# Shaping a minibinder against a bacterial DUF4143 protein

The target is a bacterial protein containing DUF4143, a domain of unknown function, and the sequence used here may be just one domain of it. Its binding site combines several largely hydrophobic strands with the end of a helix and nearby loops.

Target sequence: MMTCLAYCQERAKEFSCARQLVITLSDEEHCELDVFMLIDNQLALCIECKSGEYRQDIDRYVSLRKRLGLTGKKLVMCVAGLSDEHARGLTAMYDLTFVSEQGLLPHLRTLF

Starting minibinder, 64 residues long: NILDVIRFRLSSGNTVLLIKTKRGYSLALWDKRKGRIVRRRKLPKGISHKRAVLAAFDFIEEVQ

In silico complex, binder last:
Amino acid sequence: MMTCLAYCQERAKEFSCARQLVITLSDEEHCELDVFMLIDNQLALCIECKSGEYRQDIDRYVSLRKRLGLTGKKLVMCVAGLSDEHARGLTAMYDLTFVSEQGLLPHLRTLF
Amino acid sequence: NILDVIRFRLSSGNTVLLIKTKRGYSLALWDKRKGRIVRRRKLPKGISHKRAVLAAFDFIEEVQ
């Protein structure tokens, strides 16, 4: 994570970051984000890191993406142990971005 | 009065509220320790939802 934050910060003219956010969708539904970044007051990027079961959370994060007005490339689920092939399949299916930890930095490079 | 609210819970326990009314968007910081709103900011009239969300993220970094 620190390498990815440093990469984005170095490329940004203005960089804002928050860690460990919880965003409420309704009284009963919320999403955790490990990282939020705002780059050059234009590029908002949200990252949630999962080390365990994630499939039951996908629909909530799709709803969060829509609520925040983000495209699928801007809300990233980074899942430990996910193969690149599986990540590509999930990304195509859900209009979110799925990556392994190894795939996170390559994805961020595509956004600049 | 209030048409929509998005709540951002910060790691401090404080909460940033992005509030939409018929008059537009505003931001508020709810301080957990004090149990009250301690900072408010009106966003420009006519701001889009997308730009209001970006402003909320900027406000979060400012107050954390």
């Amino acid at each position: 994570m620190m390498t990815c934050l440093a990469y984005c910060q170095e490329r940004a003219k203005e960089f804002s970051c928050a860690r460990q956010l919880v965003i409420t969708l309704s009284d009963e539904e919320h999403c955790e984000l490990d990282v939020f970044m705002l780059i050059d007051n234009q590029l908002a990027l949200c990252i949630e890191c999962k080390s365990g079961e994630y499939r039951q959370d996908i629909d909530r994060y799709v709803s969060l993406r829509k609520r925040l007005g983000l495209t699928g490339k801007k809300l990233v689920m980074c899942v430990a142990g996910l193969s690149d092939e599986h990540a590509r399949g999930l990304t195509a299916m859900y209009d979110l971005t799925f990556v392994s930890e190894q795939g996170l930095l390559p994805h961020l490079r595509t956004l600049f | 009065n209030i048409l929509d609210v998005i709540r951002f819970r910060l790691s401090s326990g404080n909460t940033v509220l992005l509030i939409k009314t018929k008059r537009g968007y505003s931001l508020a910081l709810w301080d957990k320790r004090k149990g009250r709103i301690v900072r408010r900011r009106k966003l420009p009239k006519g701001i889009s939802h997308k730009r209001a969300v970006l402003a909320a993220f900027d406000f979060i970094e400012e107050v954390q």

The binder's first strand pairs backbone to backbone with target Val22 and Thr24, while its helix rests against target Phe36, Leu38, Ala44 and Leu68. Every structure and every effect on binding described here comes from computation, not experiment. Each mutant adds one edit to the running best and is compared with it.

## The first strand and the start of the helix

With methionine in place of Leu10, the binder's predicted affinity moves upward. Leucine only grazes target Leu21, and methionine lightly reaches both Gln20 and Leu21. Its flexible chain may fit this spot more comfortably, though such faint contacts explain little. Met10 joins the running best.

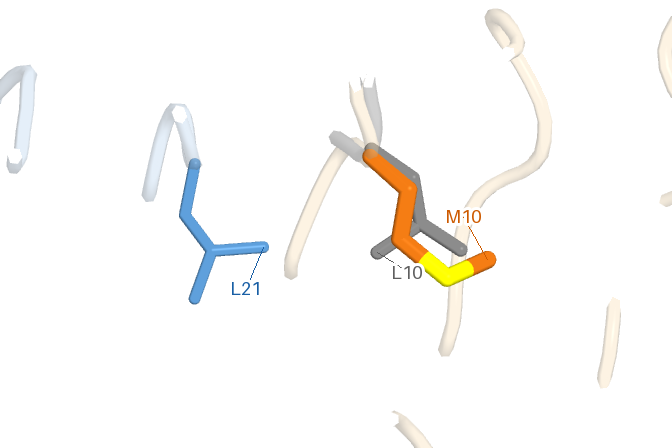
Methionine in place of Leu10 beside target Leu21, with the old side chain gray, the new one orange and the target's residues blue. Only one of the repeated predictions is pictured each time, with dashes for its possible hydrogen bonds; the text follows the consensus of the predictions, so the two can differ.

The mutant with asparagine in place of Lys50, set against the running best, comes out about even in predicted affinity. This helix position goes from brushing target Gly69 to packing against it. The closer contact brings no clear benefit, and Lys50 stays.

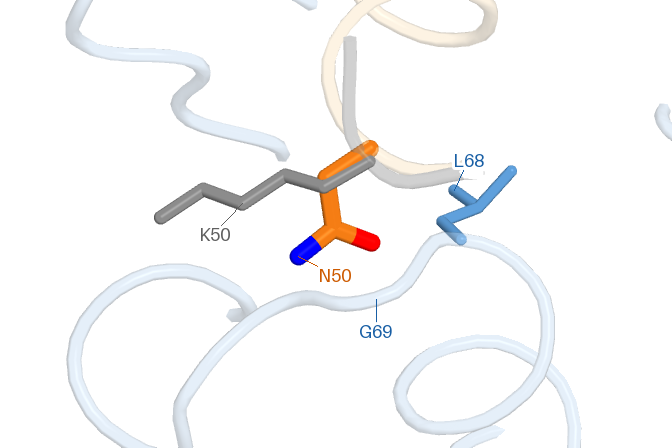
Asparagine in place of Lys50, with target Leu68 and Gly69.

## The end of the helix and the tail

Introduce valine in place of Gln64, the binder's last residue, and you get a decline in predicted binding. Glutamine hydrogen-bonds to the backbone of target Cys17, which a valine side chain cannot do, and valine finds no lasting contact instead. Binder Phe57 also loses touch with target Ala44.

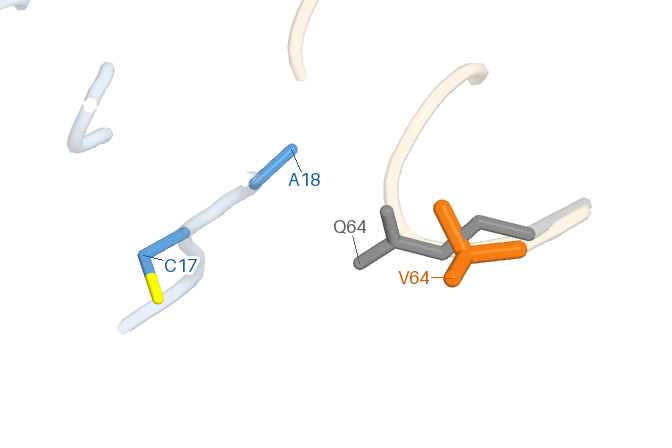
Valine in place of Gln64, with target Cys17 and Ala18.

With serine in place of Ile60, modelled affinity moves sharply downward. Isoleucine sits against target Leu21 and Phe36, whereas small, polar serine holds no steady contact. Binder Phe8 and Phe57 pick up target Leu21, and Phe57 trades Ala44 for Ile23, but this apparently cannot replace the lost hydrophobic packing.

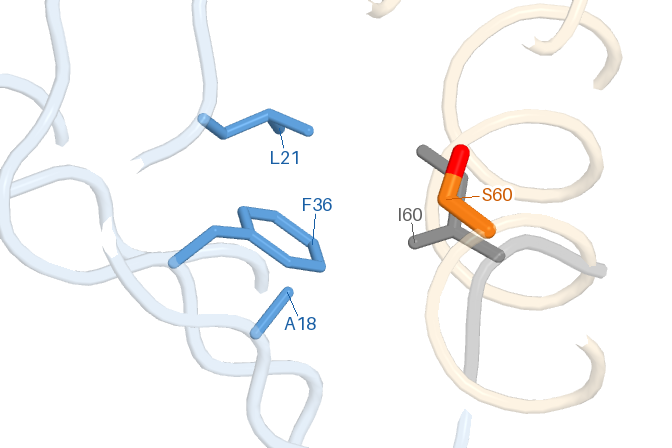
Serine in place of Ile60, with target Ala18, Leu21 and Phe36.

The mutant carrying histidine in place of Gln64 comes out behind the running best in computed affinity. Histidine can form hydrogen bonds, yet here it loses the one to target Cys17 and settles on no other partner. Glutamine's reach and geometry may matter as much as its polarity.

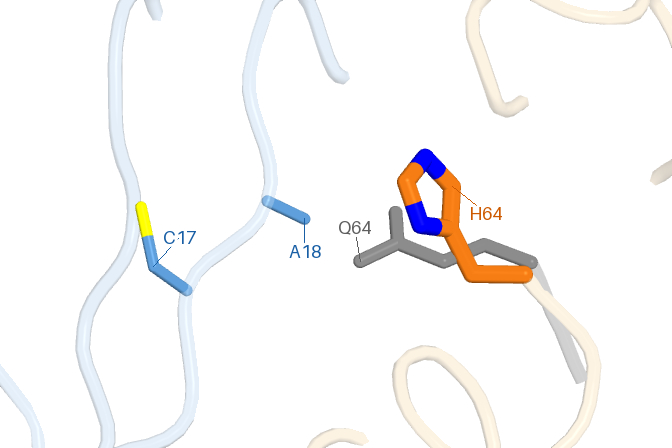
Histidine in place of Gln64, with target Cys17 and Ala18.

Put asparagine in place of Ile60 and the result is a steep decline in predicted binding. Asparagine merely skims target Ala18 and Leu21 and misses Phe36. The binder's Phe8 and Phe57 rearrange as they do with serine, and its Gln64 loses the bond to target Cys17. Since asparagine is closer to isoleucine in size, the two mutants together suggest a need for hydrophobic character.

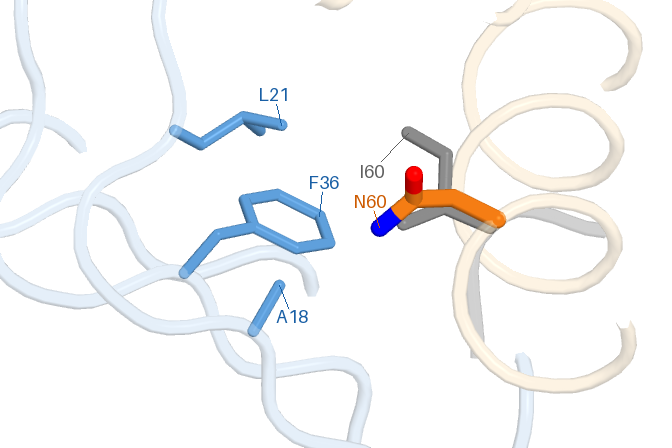
Asparagine in place of Ile60, with target Ala18, Leu21 and Phe36.

## Along the paired strand

With leucine in place of Val5, expected affinity hardly moves. A marginal contact with target Arg67 becomes a hydrogen bond from the binder's backbone, and binder Arg7 gains packing against target Thr24. The starting design makes that same bond with valine, so it does not seem to need leucine. Val5 stays.

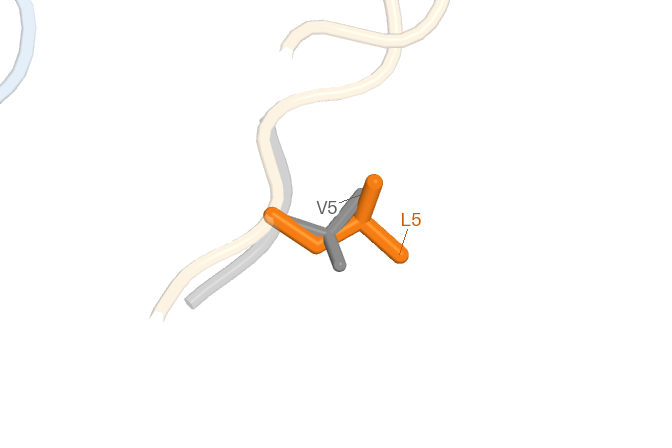
Leucine in place of Val5, with no target residue near enough to be drawn.

Set against the running best, asparagine in place of Arg9 comes out behind in predicted affinity. Both residues pair with the backbone of target Val22 and pack against it, and asparagine even adds hydrogen bonds to Val22 and Thr24. The contacts do not explain the loss.

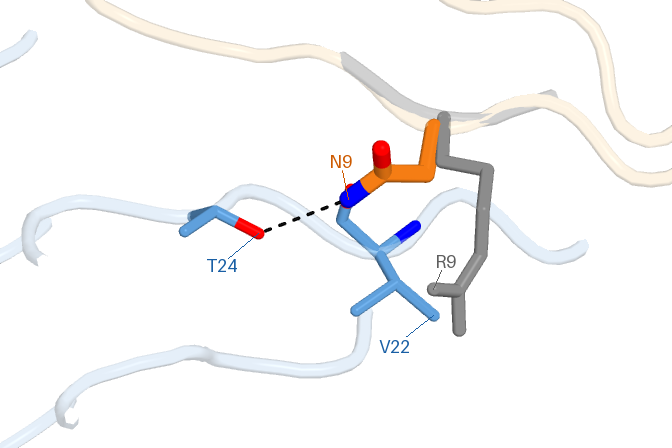
Asparagine in place of Arg9, with target Val22 and Thr24.

Introduce arginine in place of Ile6 and you get a large drop in computed binding. Isoleucine lies against target Arg67, but the mutant cannot be placed on the target with confidence, so its contacts are unknown. A plausible reading is that a long, positive side chain spoils the packing and repels Arg67.

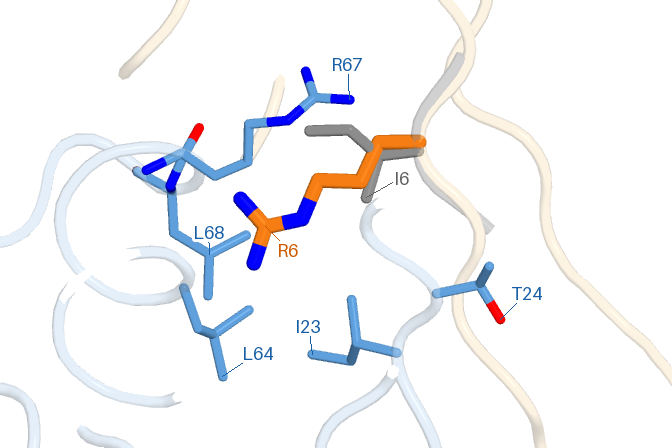
Arginine in place of Ile6, laid onto the earlier design's pose, with target Ile23, Thr24, Leu64, Arg67 and Leu68.

With arginine in place of Met10, predicted affinity moves far downward. Arginine extends methionine's light contacts with target Gln20 and Leu21 to Ala18 and Arg19. Binder Gln64 loses its bond to target Cys17, and gains elsewhere, including a salt bridge from binder Arg7 to target Asp27, do not rescue the mutant. Positive charge may be unwelcome so near target Arg19 and Leu21.

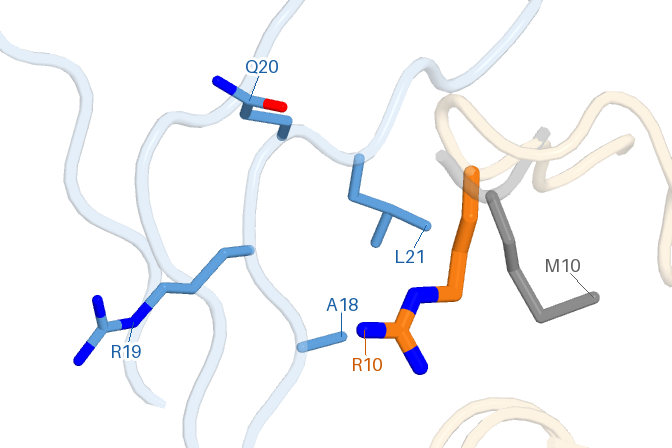
Arginine in place of Met10, with target Ala18, Arg19, Gln20 and Leu21.

## The middle of the helix and the loop after the strand

The mutant with isoleucine in place of Phe57 comes out ahead in modelled affinity. Phenylalanine contacts target Phe36 and Ala44, while isoleucine keeps only Phe36. Around it, binder Val53 gains target Phe36, and binder Glu61 forms hydrogen bonds to target Ser16 and the Cys17 backbone, although binder Leu54 and Gln64 let go of Gln42 and Cys17, respectively. The smaller side chain may let the helix seat itself better. Ile57 is carried forward.

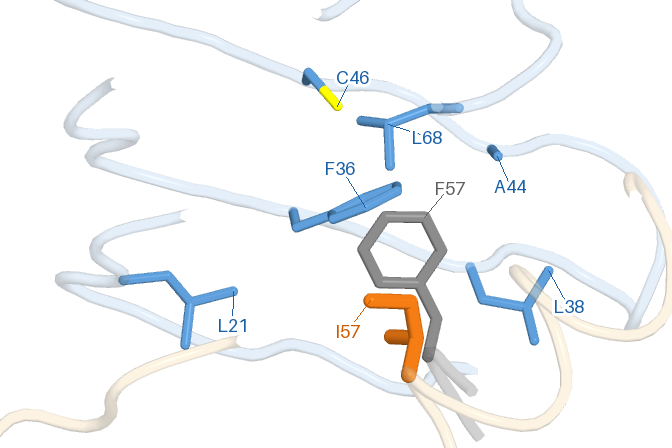
Isoleucine in place of Phe57, with target Leu21, Phe36, Leu38, Ala44, Cys46 and Leu68.

Introduce proline in place of Ser11 and there is no real shift in predicted binding. Serine only brushes target Gln20 from this loop, whereas the proline ring rests against it. That extra contact seems to count for little, and Ser11 remains.

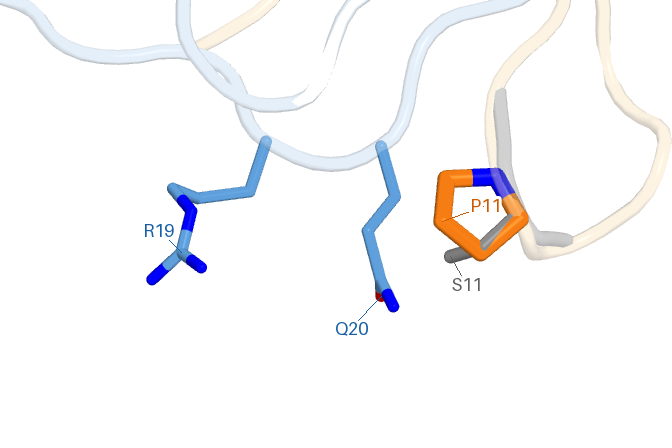
Proline in place of Ser11, with target Arg19 and Gln20.

With leucine in place of Asp58, computed affinity stays about where it is. A hydrogen bond to target Ser16 gives way to hydrophobic contact with target Leu38, perhaps an even trade. The edit is not kept.

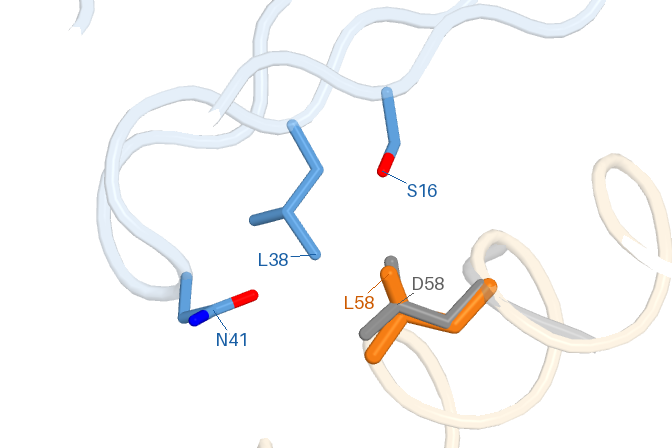
Leucine in place of Asp58, with target Ser16, Leu38 and Asn41.

## The strand's arginines

Compared with the running best, asparagine in place of Arg7 comes out behind in expected affinity. The backbone hydrogen bond with target Thr24 survives, so the contacts offer no explanation. Arginine's length or charge may contribute in a less direct way.

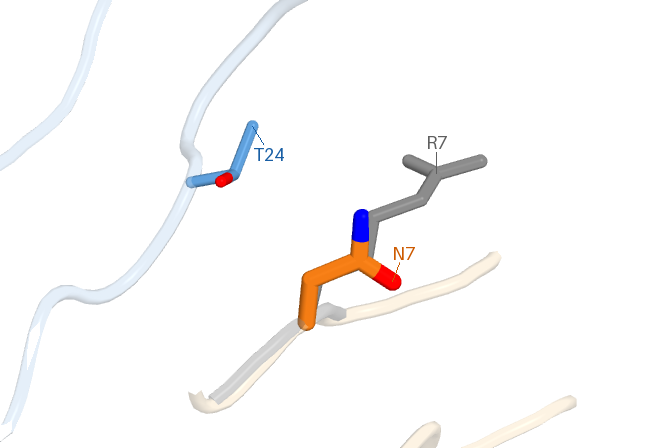
Asparagine in place of Arg7, with target Thr24.

Put tryptophan in place of Arg9 and predicted binding declines. Tryptophan preserves the pairing and packing with target Val22 and adds a hydrogen bond to Thr24, as asparagine does. Both replacements remove a positive charge, which might matter more than the added bond.

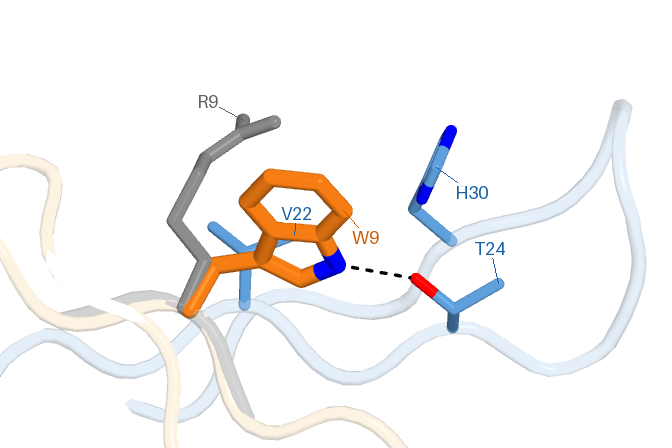
Tryptophan in place of Arg9, with target Val22, Thr24 and His30.

## Where the helix crosses the target's strands

With proline in place of Asp58, modelled affinity moves upward. Proline packs against target Ser16 where aspartate makes a hydrogen bond. Binder Glu61 also gives up its bond to Ser16, but binder Ile57 now reaches that residue, and binder Leu54 gains target Gln42 and Ala44. Proline usually disturbs a helix, so a small change in backbone shape may improve the fit in a way leucine does not. Pro58 enters the running best.

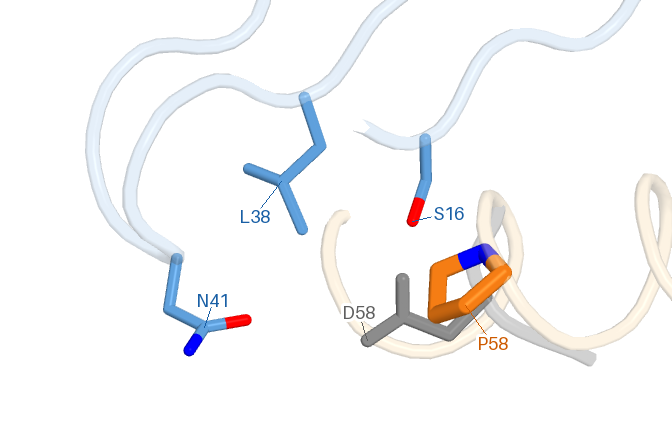
Proline in place of Asp58, with target Ser16, Leu38 and Asn41.

The mutant with methionine in place of Ile57 comes out behind in predicted affinity. Isoleucine by now touches target Ser16, Phe36, Met37 and Leu38. Methionine keeps Phe36 and Leu38 but exchanges the others for Ala18, while binder Glu61 regains its bond to target Ser16 and loses packing against Cys17. A compact, branched side chain seems to fit better than a flexible or aromatic one, and Ile57 stays.

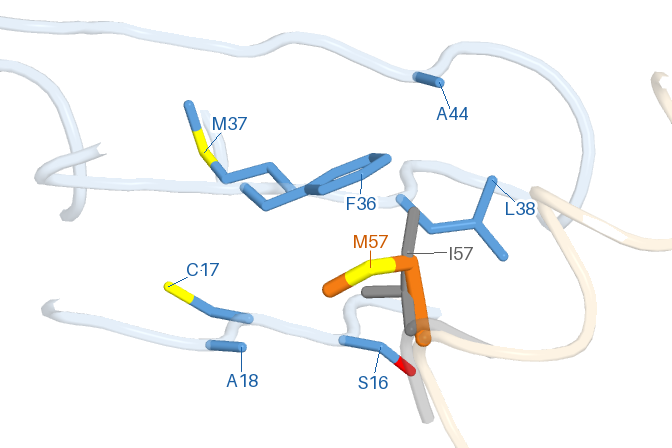
Methionine in place of Ile57, with target Ser16, Cys17, Ala18, Phe36, Met37, Leu38 and Ala44.

## The interface as a whole

The best design overall carries Met10, Ile57 and Pro58. It is predicted to bind far better than the start, and its interface is modelled with confidence.

Final sequence: NILDVIRFRMSSGNTVLLIKTKRGYSLALWDKRKGRIVRRRKLPKGISHKRAVLAAIPFIEEVQ

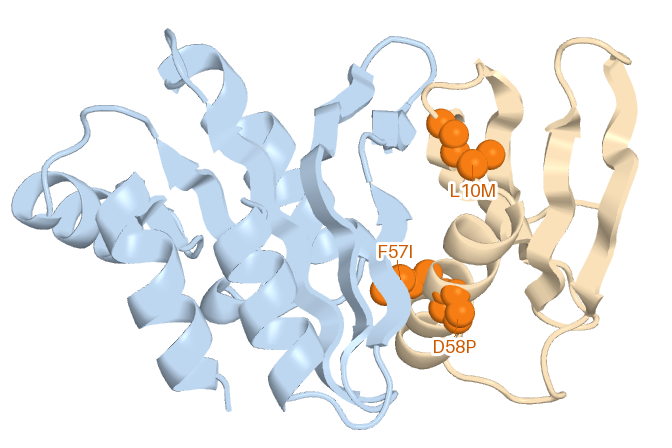
The whole final complex, with the target pale blue, the binder pale orange and the side chains that differ from the start as orange spheres.

The predictions favor a binder that pairs a strand with target Val22 and Thr24 and covers the neighboring hydrophobic surface. Binder Phe8, Val53 and Leu54 supply much of that cover, and binder Asp4 forms a salt bridge with target Arg67, though no mutant tests these positions.

On the binder's strand, the predictions favor isoleucine at 6, arginine at 7 and 9, and methionine at 10. On the helix, they favor compact isoleucine at 57, proline at 58 alongside it, and hydrophobic isoleucine at 60. Glutamine is preferred at 64, where it ends up hydrogen-bonded to the backbone of target Arg19.

The edits to avoid most are arginine at 6 or 10 and a small polar residue at 60, which bring the largest predicted losses. Extra hydrogen bonds alone are a poor guide, since both replacements at position 9 gain a bond to target Thr24 and still lose predicted affinity.